# Comparing nanobody variants against a Micrococcus protein

The target, a putative transcriptional regulator from Micrococcus: MYPTPLTSDVARAGRALAQVGVGALAAAAGLEKEQLRRFEKGLADLRVDERLRLEKALRKYGVGLVPEDEFGGTGVRRIFTAEKSRRLEALENEGGPAYEDDI

The starting binder, a 124-residue nanobody: EVQLVESGGGLVQPGGSLRLSCAASGFDIFETVYIGWVRRAPGKGEELVARILARFGTTSYADSVKGRFTISADISKNTAYLQMNSLRVEDTAVYYCARVVFDSGRRTYYGDYWGQGTLVTVSS

Co-folded model of the target and the binder:
């Protein structure tokens, strides 16, 4: 089974959630600005490797793809808030992440 | 090549604990995939006891193990874990780590890659 491909509508939603401009996201993904704009509008396709780079770029901006499950279809979600990530980093530097205890 | 290797099984008394490990190679468990633990006991079918979407820390458990089992993942080791507490005789099974995918047509999960399994025996 192949990973769920990033579709144009989910990508557009992801960029909106990341609160990042099309140019910045395109640069982070190694894409041309117009290439990304056309993909998001459903006017052009991206190769599999390009879609994976775009997904990776969205992750750099704190947004991850969510696969289909018994509760719903494919979507996007924030990974962590900046405040939560900063606190987690501080705890790791002092001897352990708080999230290990919650699992 | 995708591989999943389980470890940590063994013999334990009722009420005891075990921690199973699932070391993944050939893919990143923090990619957009579920990792799950499936158990098979004699005379019983397969049961998906726990699954995790590691990137988000999203977990789900079968009713039979809720409150007793905890699934987790460690990105630095590319490894998933199943902490099993308050073990019961009925938890005796071979435990498999699997990469699981939701089949929306059948509304069920299936494993597309499986480990070889690790035996957990809960007995006095």

The site centres on a target strand, G64 to V66, and the following loop, where P67 precedes the acidic E68, D69 and E70. Nearby, the target presents E55 and R59 on a helix, along with R77 and I79. Of the binder's three recognition loops, CDR1 reaches from the helix to the acidic loop, CDR2 covers the strand and its surroundings, and CDR3 meets the acidic residues.

Numbering runs sequentially along each chain rather than following an antibody scheme, and "position" always refers to the binder. Every structure and effect on binding described here is computed, not measured. Each mutant is built on the best design so far, called the template.

## Mutant 1

The changes are R to I at position 51 and F to M at position 56, both in CDR2. The arginine forms a salt bridge with target E70, and the phenylalanine rests on target G64, V66, R77 and I79. With these changes, predicted binding weakens sharply. No reliable pose emerges, so blaming the missing charge or ring is only an inference.

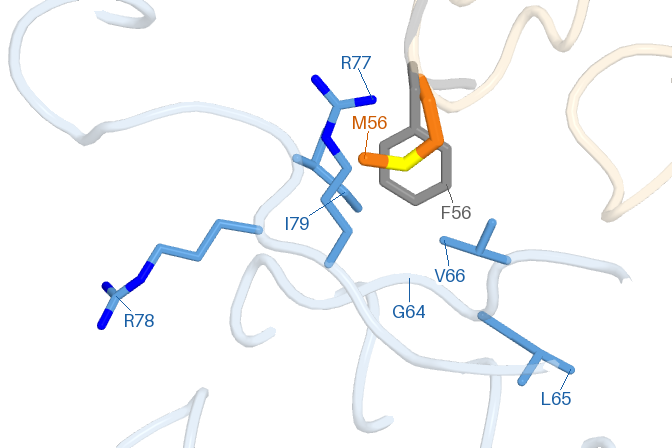
F to M at position 56, overlaid on the template's pose, with the old side chain gray, the new one orange and target residues including V66, R77 and I79 blue. Here and below, any dashes link polar atoms that lie close in one sampled model; the text goes by what most predictions agree on, which may be fewer bonds.

## Mutant 2

This mutant combines E to Y at position 31 in CDR1 with F to W at position 102 in CDR3. The glutamate has no stable partner, while the phenylalanine lies against target E68, D69 and E70. The pair leaves the nanobody a stronger predicted binder, and it becomes the template. Y31 meets target Y2 and L52, while W102 keeps the loop contacts and hydrogen-bonds to the backbone of target D69. Either gain could be responsible.

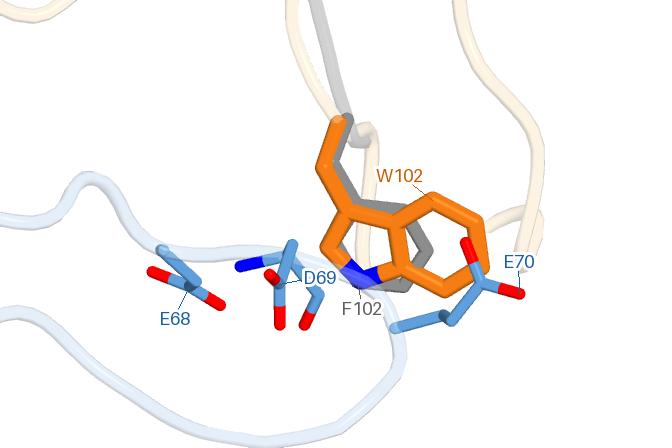
F to W at position 102, beside target E68, D69 and E70.

## Mutant 3

F to Y at position 30 in CDR1 accompanies R to L at position 51. The old residues contact target R59 and E70, respectively. The modelled complex binds less tightly than the template's. Y30 still touches target R59, but L51 finds no lasting partner, which points to the lost salt bridge.

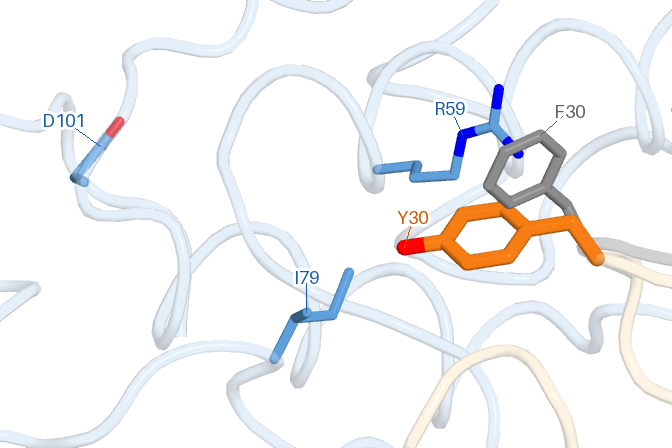
F to Y at position 30, with target R59 and I79.

## Mutant 4

R to N at position 51 and W to K at position 102 replace two residues that engage the target's acidic loop. Carrying both, the binder is predicted to interact far more weakly than the template. Lysine might seem suited to an acidic surface, but the pose is too uncertain to show what either new residue does.

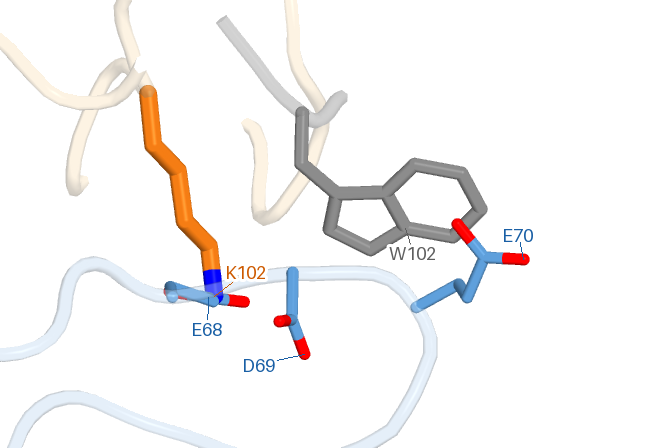
W to K at position 102, overlaid on the template's pose beside target E68, D69 and E70.

## Mutant 5

The sole change is R to L at position 55 in CDR2. The arginine pairs with target E55 and touches target G64 and I79, but also presses against the positive target R59. With leucine, predicted binding improves, and this mutant becomes the template. L55 lies against target R59 and I79, and the backbone of binder F30 gains a hydrogen bond to that arginine. Relief of charge repulsion probably outweighs the lost salt bridge.

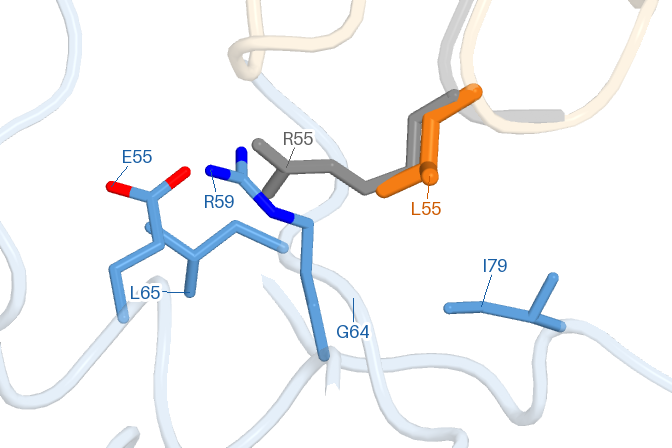
R to L at position 55, among target E55, R59 and I79.

## Mutant 6

L to N at position 53 joins L to M at position 55. The first leucine covers target P67, the second target R59 and I79. These changes leave the nanobody a weaker predicted binder. N53 only grazes the proline, M55 trades target R59 for G64, and binder F30 and Y31 lose contacts. Poorer nonpolar packing at either changed position could explain this.

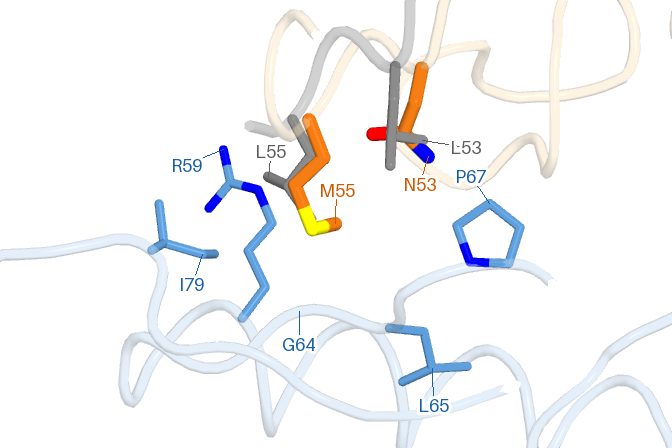
L to N at position 53 and L to M at position 55, with target R59, P67 and I79.

## Mutant 7

The changes are R to E at position 51, the partner of target E70, and L to D at position 55, which touches target R59 and I79. The modelled complex binds far less tightly than the template's. D55 gains a salt bridge to target R59, but E51 has no steady contact. Placing an acid where the target's acidic loop had a positive partner is a likely cost.

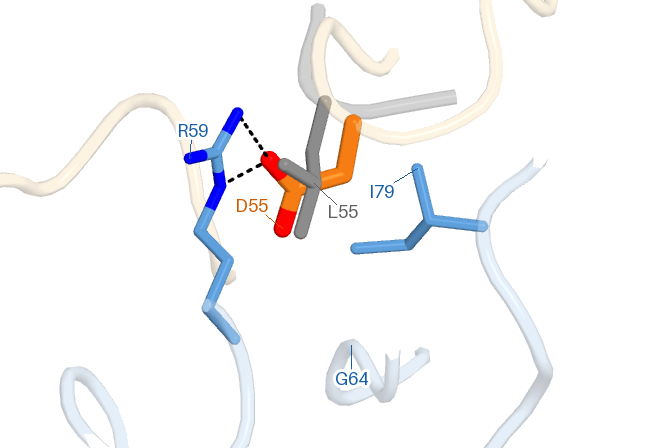
L to D at position 55, with target R59, G64 and I79.

## Mutant 8

CDR1 receives D to E at position 28 and Y to I at position 34. The aspartate scarcely reaches target R59, while the tyrosine covers target P67 and hydrogen-bonds to target D69. Carrying both changes, the binder forms a predicted interaction that roughly matches that of the template, which is retained. E28 forms a salt bridge with target R59, and I34 keeps only the proline contact. Gain and loss may cancel.

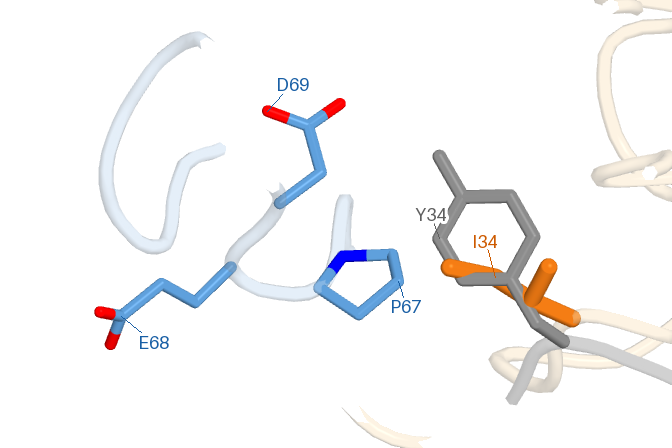
Y to I at position 34, beside target P67 and D69.

## Mutant 9

T to N at position 32 comes with L to F at position 55. The threonine hydrogen-bonds to target E55 and sits against target L65 to P67; the leucine meets target R59 and I79. With these changes, predicted binding weakens. N32 exchanges its hydrogen bond for one to the backbone of target T4, while F55 spreads onto target V63 and G64. The added contacts apparently fail to compensate.

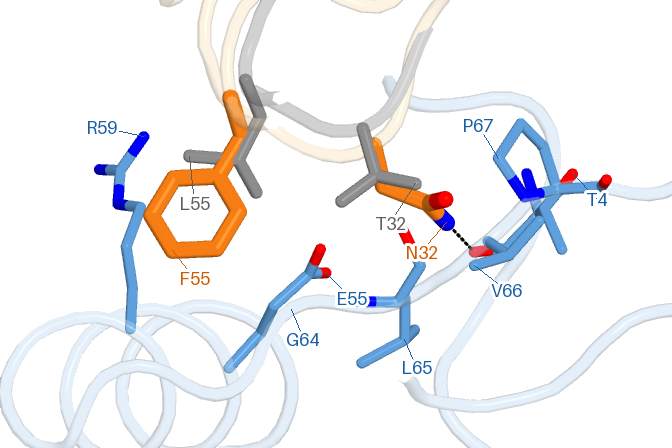
T to N at position 32 and L to F at position 55, with target T4, E55 and R59.

## Mutant 10

T to R at position 32 and F to D at position 56 replace two residues lying on the target strand, the threonine also bonding to target E55. The changes leave the nanobody a weaker predicted binder. R32 and D56 form salt bridges with target E55 and R77, respectively, but most of the phenylalanine's packing disappears. Charge pairs, which must compete with water, may be poor substitutes here.

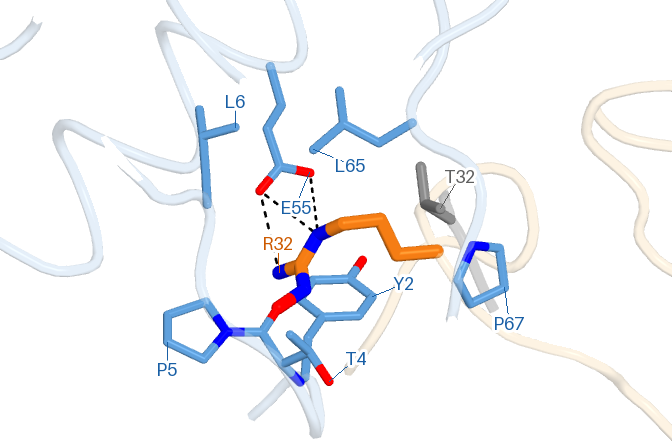
T to R at position 32, among target Y2, T4, E55 and L65.

## Mutant 11

The changes are F to L at position 30, whose backbone bonds to target R59, and T to S at position 32, which contacts target E55 and L65 to P67. The modelled complex binds more tightly than the template's, so both are carried forward. L30 adds packing against target R59. S32 keeps the bond to target E55, adds bonds from its own backbone to target Y2 and E55, and bonds to the backbone of target L65. Serine's smaller size may let CDR1 settle closer, although neither change is isolated.

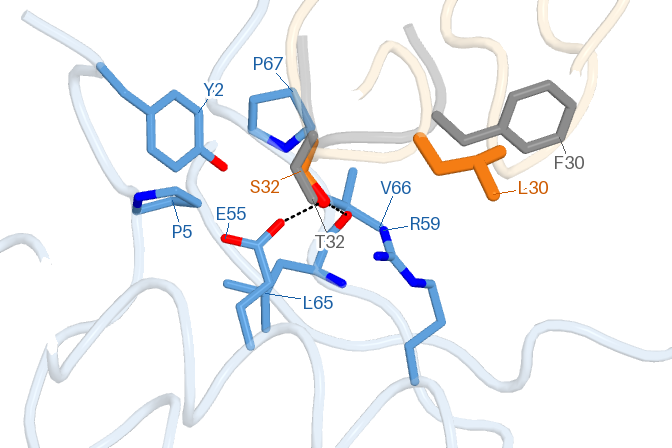
F to L at position 30 and T to S at position 32, with target Y2, E55, R59 and L65.

## Mutant 12

F to N at position 56 replaces the ring covering target G64, V66, R77 and I79. Carrying asparagine, the binder is predicted to interact far more weakly than the template. N56 merely brushes target R77. This single change suggests that the patch needs a large nonpolar partner.

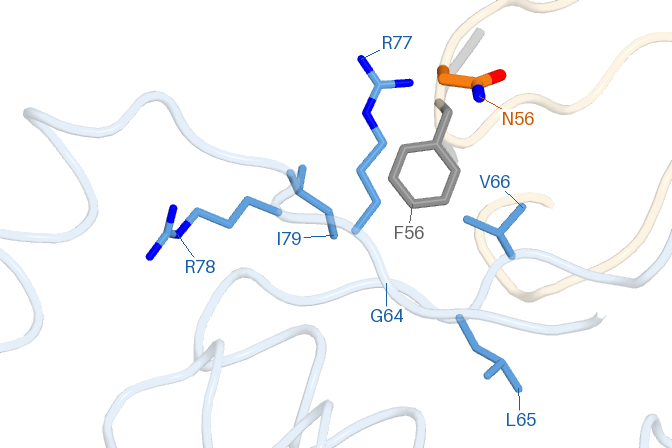
F to N at position 56, with target G64, V66, R77 and I79.

## Mutant 13

D to E at position 112 lengthens a CDR3 residue that just skims target M1 and P3. With glutamate, predicted binding holds about steady, and the template stays. E112 rests on target P3, while binder S32 loses two hydrogen bonds, perhaps offsetting any benefit.

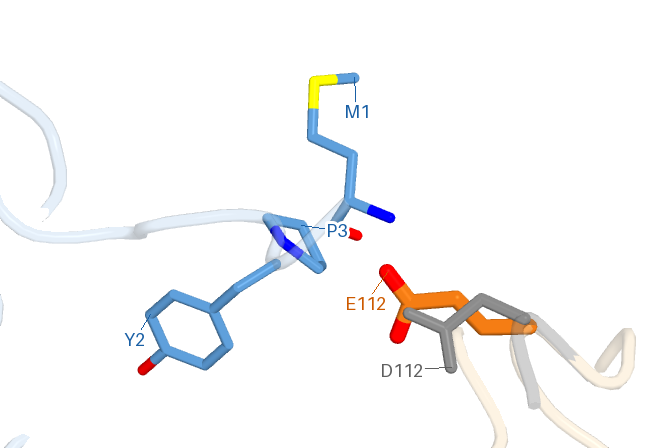
D to E at position 112, near target M1, Y2 and P3.

## Mutant 14

L to D at position 30 accompanies Y to D at position 31. The leucine contacts target R59, and the tyrosine target Y2, L52 and E55. The pair leaves the nanobody about as good a predicted binder and is not adopted. D30 preserves the backbone hydrogen bond, and D31 forms salt bridges with target K56 and R59. On this helix, charge pairing seems able to replace packing.

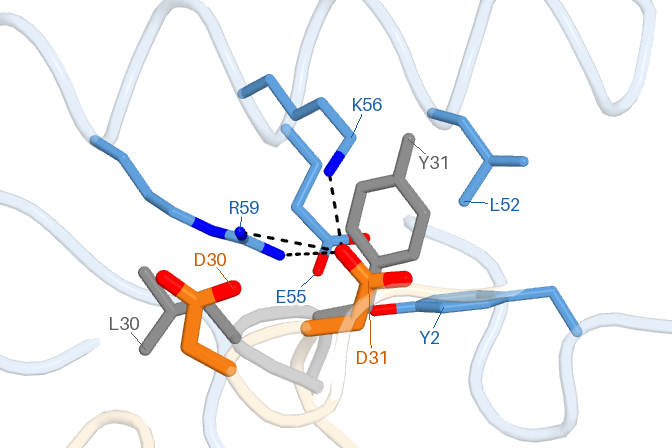
L to D at position 30 and Y to D at position 31, with target L52, K56 and R59.

## Mutant 15

S to N at position 104 alters a CDR3 residue hydrogen-bonded to target E68. The modelled complex binds about as tightly as that of the template, which is kept. N104 hardly reaches the glutamate, suggesting that the bond contributes little.

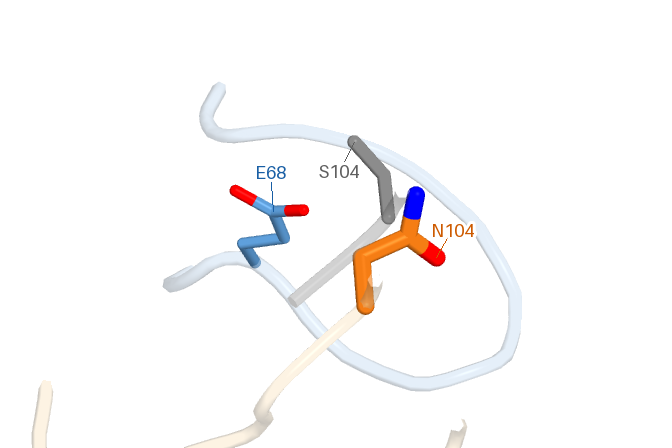
S to N at position 104, beside target E68.

## Mutant 16

S to I at position 32 replaces the residue hydrogen-bonded to target Y2, E55 and L65. Carrying isoleucine, the binder forms a weaker predicted interaction than the template. I32 touches target T4 and L65 without those bonds, and binder L30 loses hold of target R59. A bulky side chain lacking a hydroxyl probably fits this polar niche poorly.

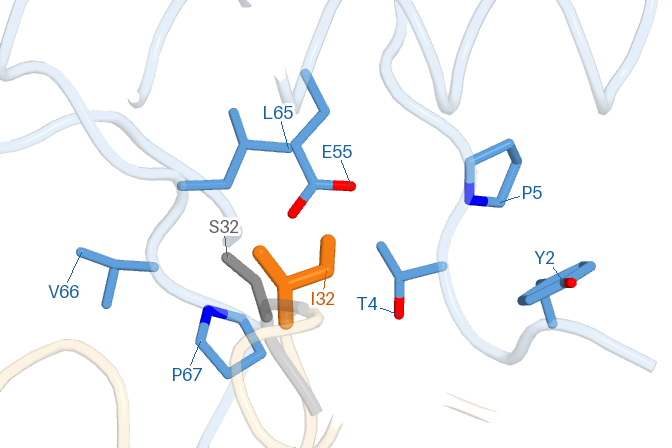
S to I at position 32, among target Y2, T4, E55 and L65.

## Mutant 17

The changes are Y to N at position 34, which contacts target P67 and D69, and L to Y at position 55, which contacts target R59 and I79. With both, predicted binding weakens greatly. N34 makes only glancing contact with the proline, and Y55 retains only target I79. Lost packing at either position is a plausible cause.

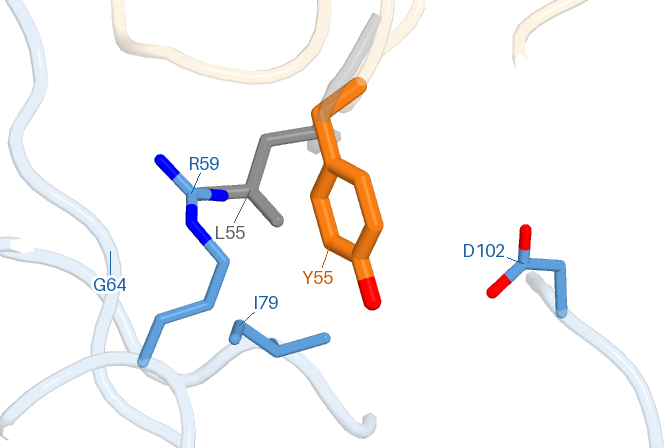
L to Y at position 55, with target R59, G64 and I79.

## Mutant 18

L to Y at position 30 alters a residue that meets target R59 through packing and a backbone hydrogen bond. The change leaves the nanobody an equally good predicted binder, or nearly so, and the template stands. Y30 keeps both contacts, suggesting that side-chain identity matters little here.

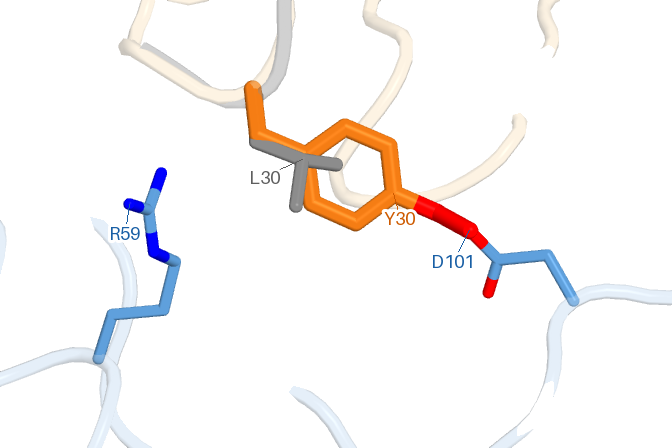
L to Y at position 30, with target R59 and D101.

## What the target wants from a binder

The best design is mutant 11: EVQLVESGGGLVQPGGSLRLSCAASGFDILYSVYIGWVRRAPGKGEELVARILALFGTTSYADSVKGRFTISADISKNTAYLQMNSLRVEDTAVYYCARVVWDSGRRTYYGDYWGQGTLVTVSS

It carries F to L at position 30, E to Y at position 31, T to S at position 32, R to L at position 55 and F to W at position 102. Its predicted binding is far stronger than the starting binder's, and its interface is modelled with moderate confidence.

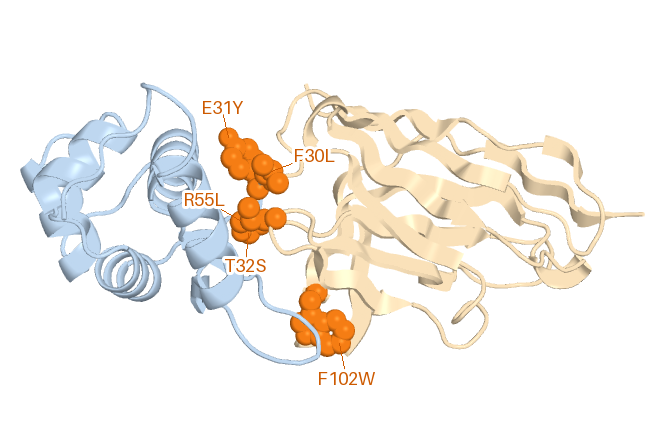
The final complex, with the target pale blue, the binder pale orange and side chains that differ from the start as orange spheres.

In CDR2, the predictions favor phenylalanine at position 56 over the target strand and leucine at position 55 beside target R59, each supported by a single change. They also favor arginine at position 51, facing target E70: every mutant lacking it fares worse, although each carries a second change. In CDR1, they favor a small hydroxyl-bearing residue at position 32, with serine in the best design.

Paired changes give more tentative support to tryptophan at position 102 against the acidic loop, and to side chains at positions 34 and 53 that offer nonpolar surface to target P67. Positions 28, 30, 31, 104 and 112 appear more tolerant.

The predictions argue against a positive charge at position 55, bulk at position 32, a neutral or acidic residue at position 51, and a small polar residue at position 56, even one that gains a salt bridge.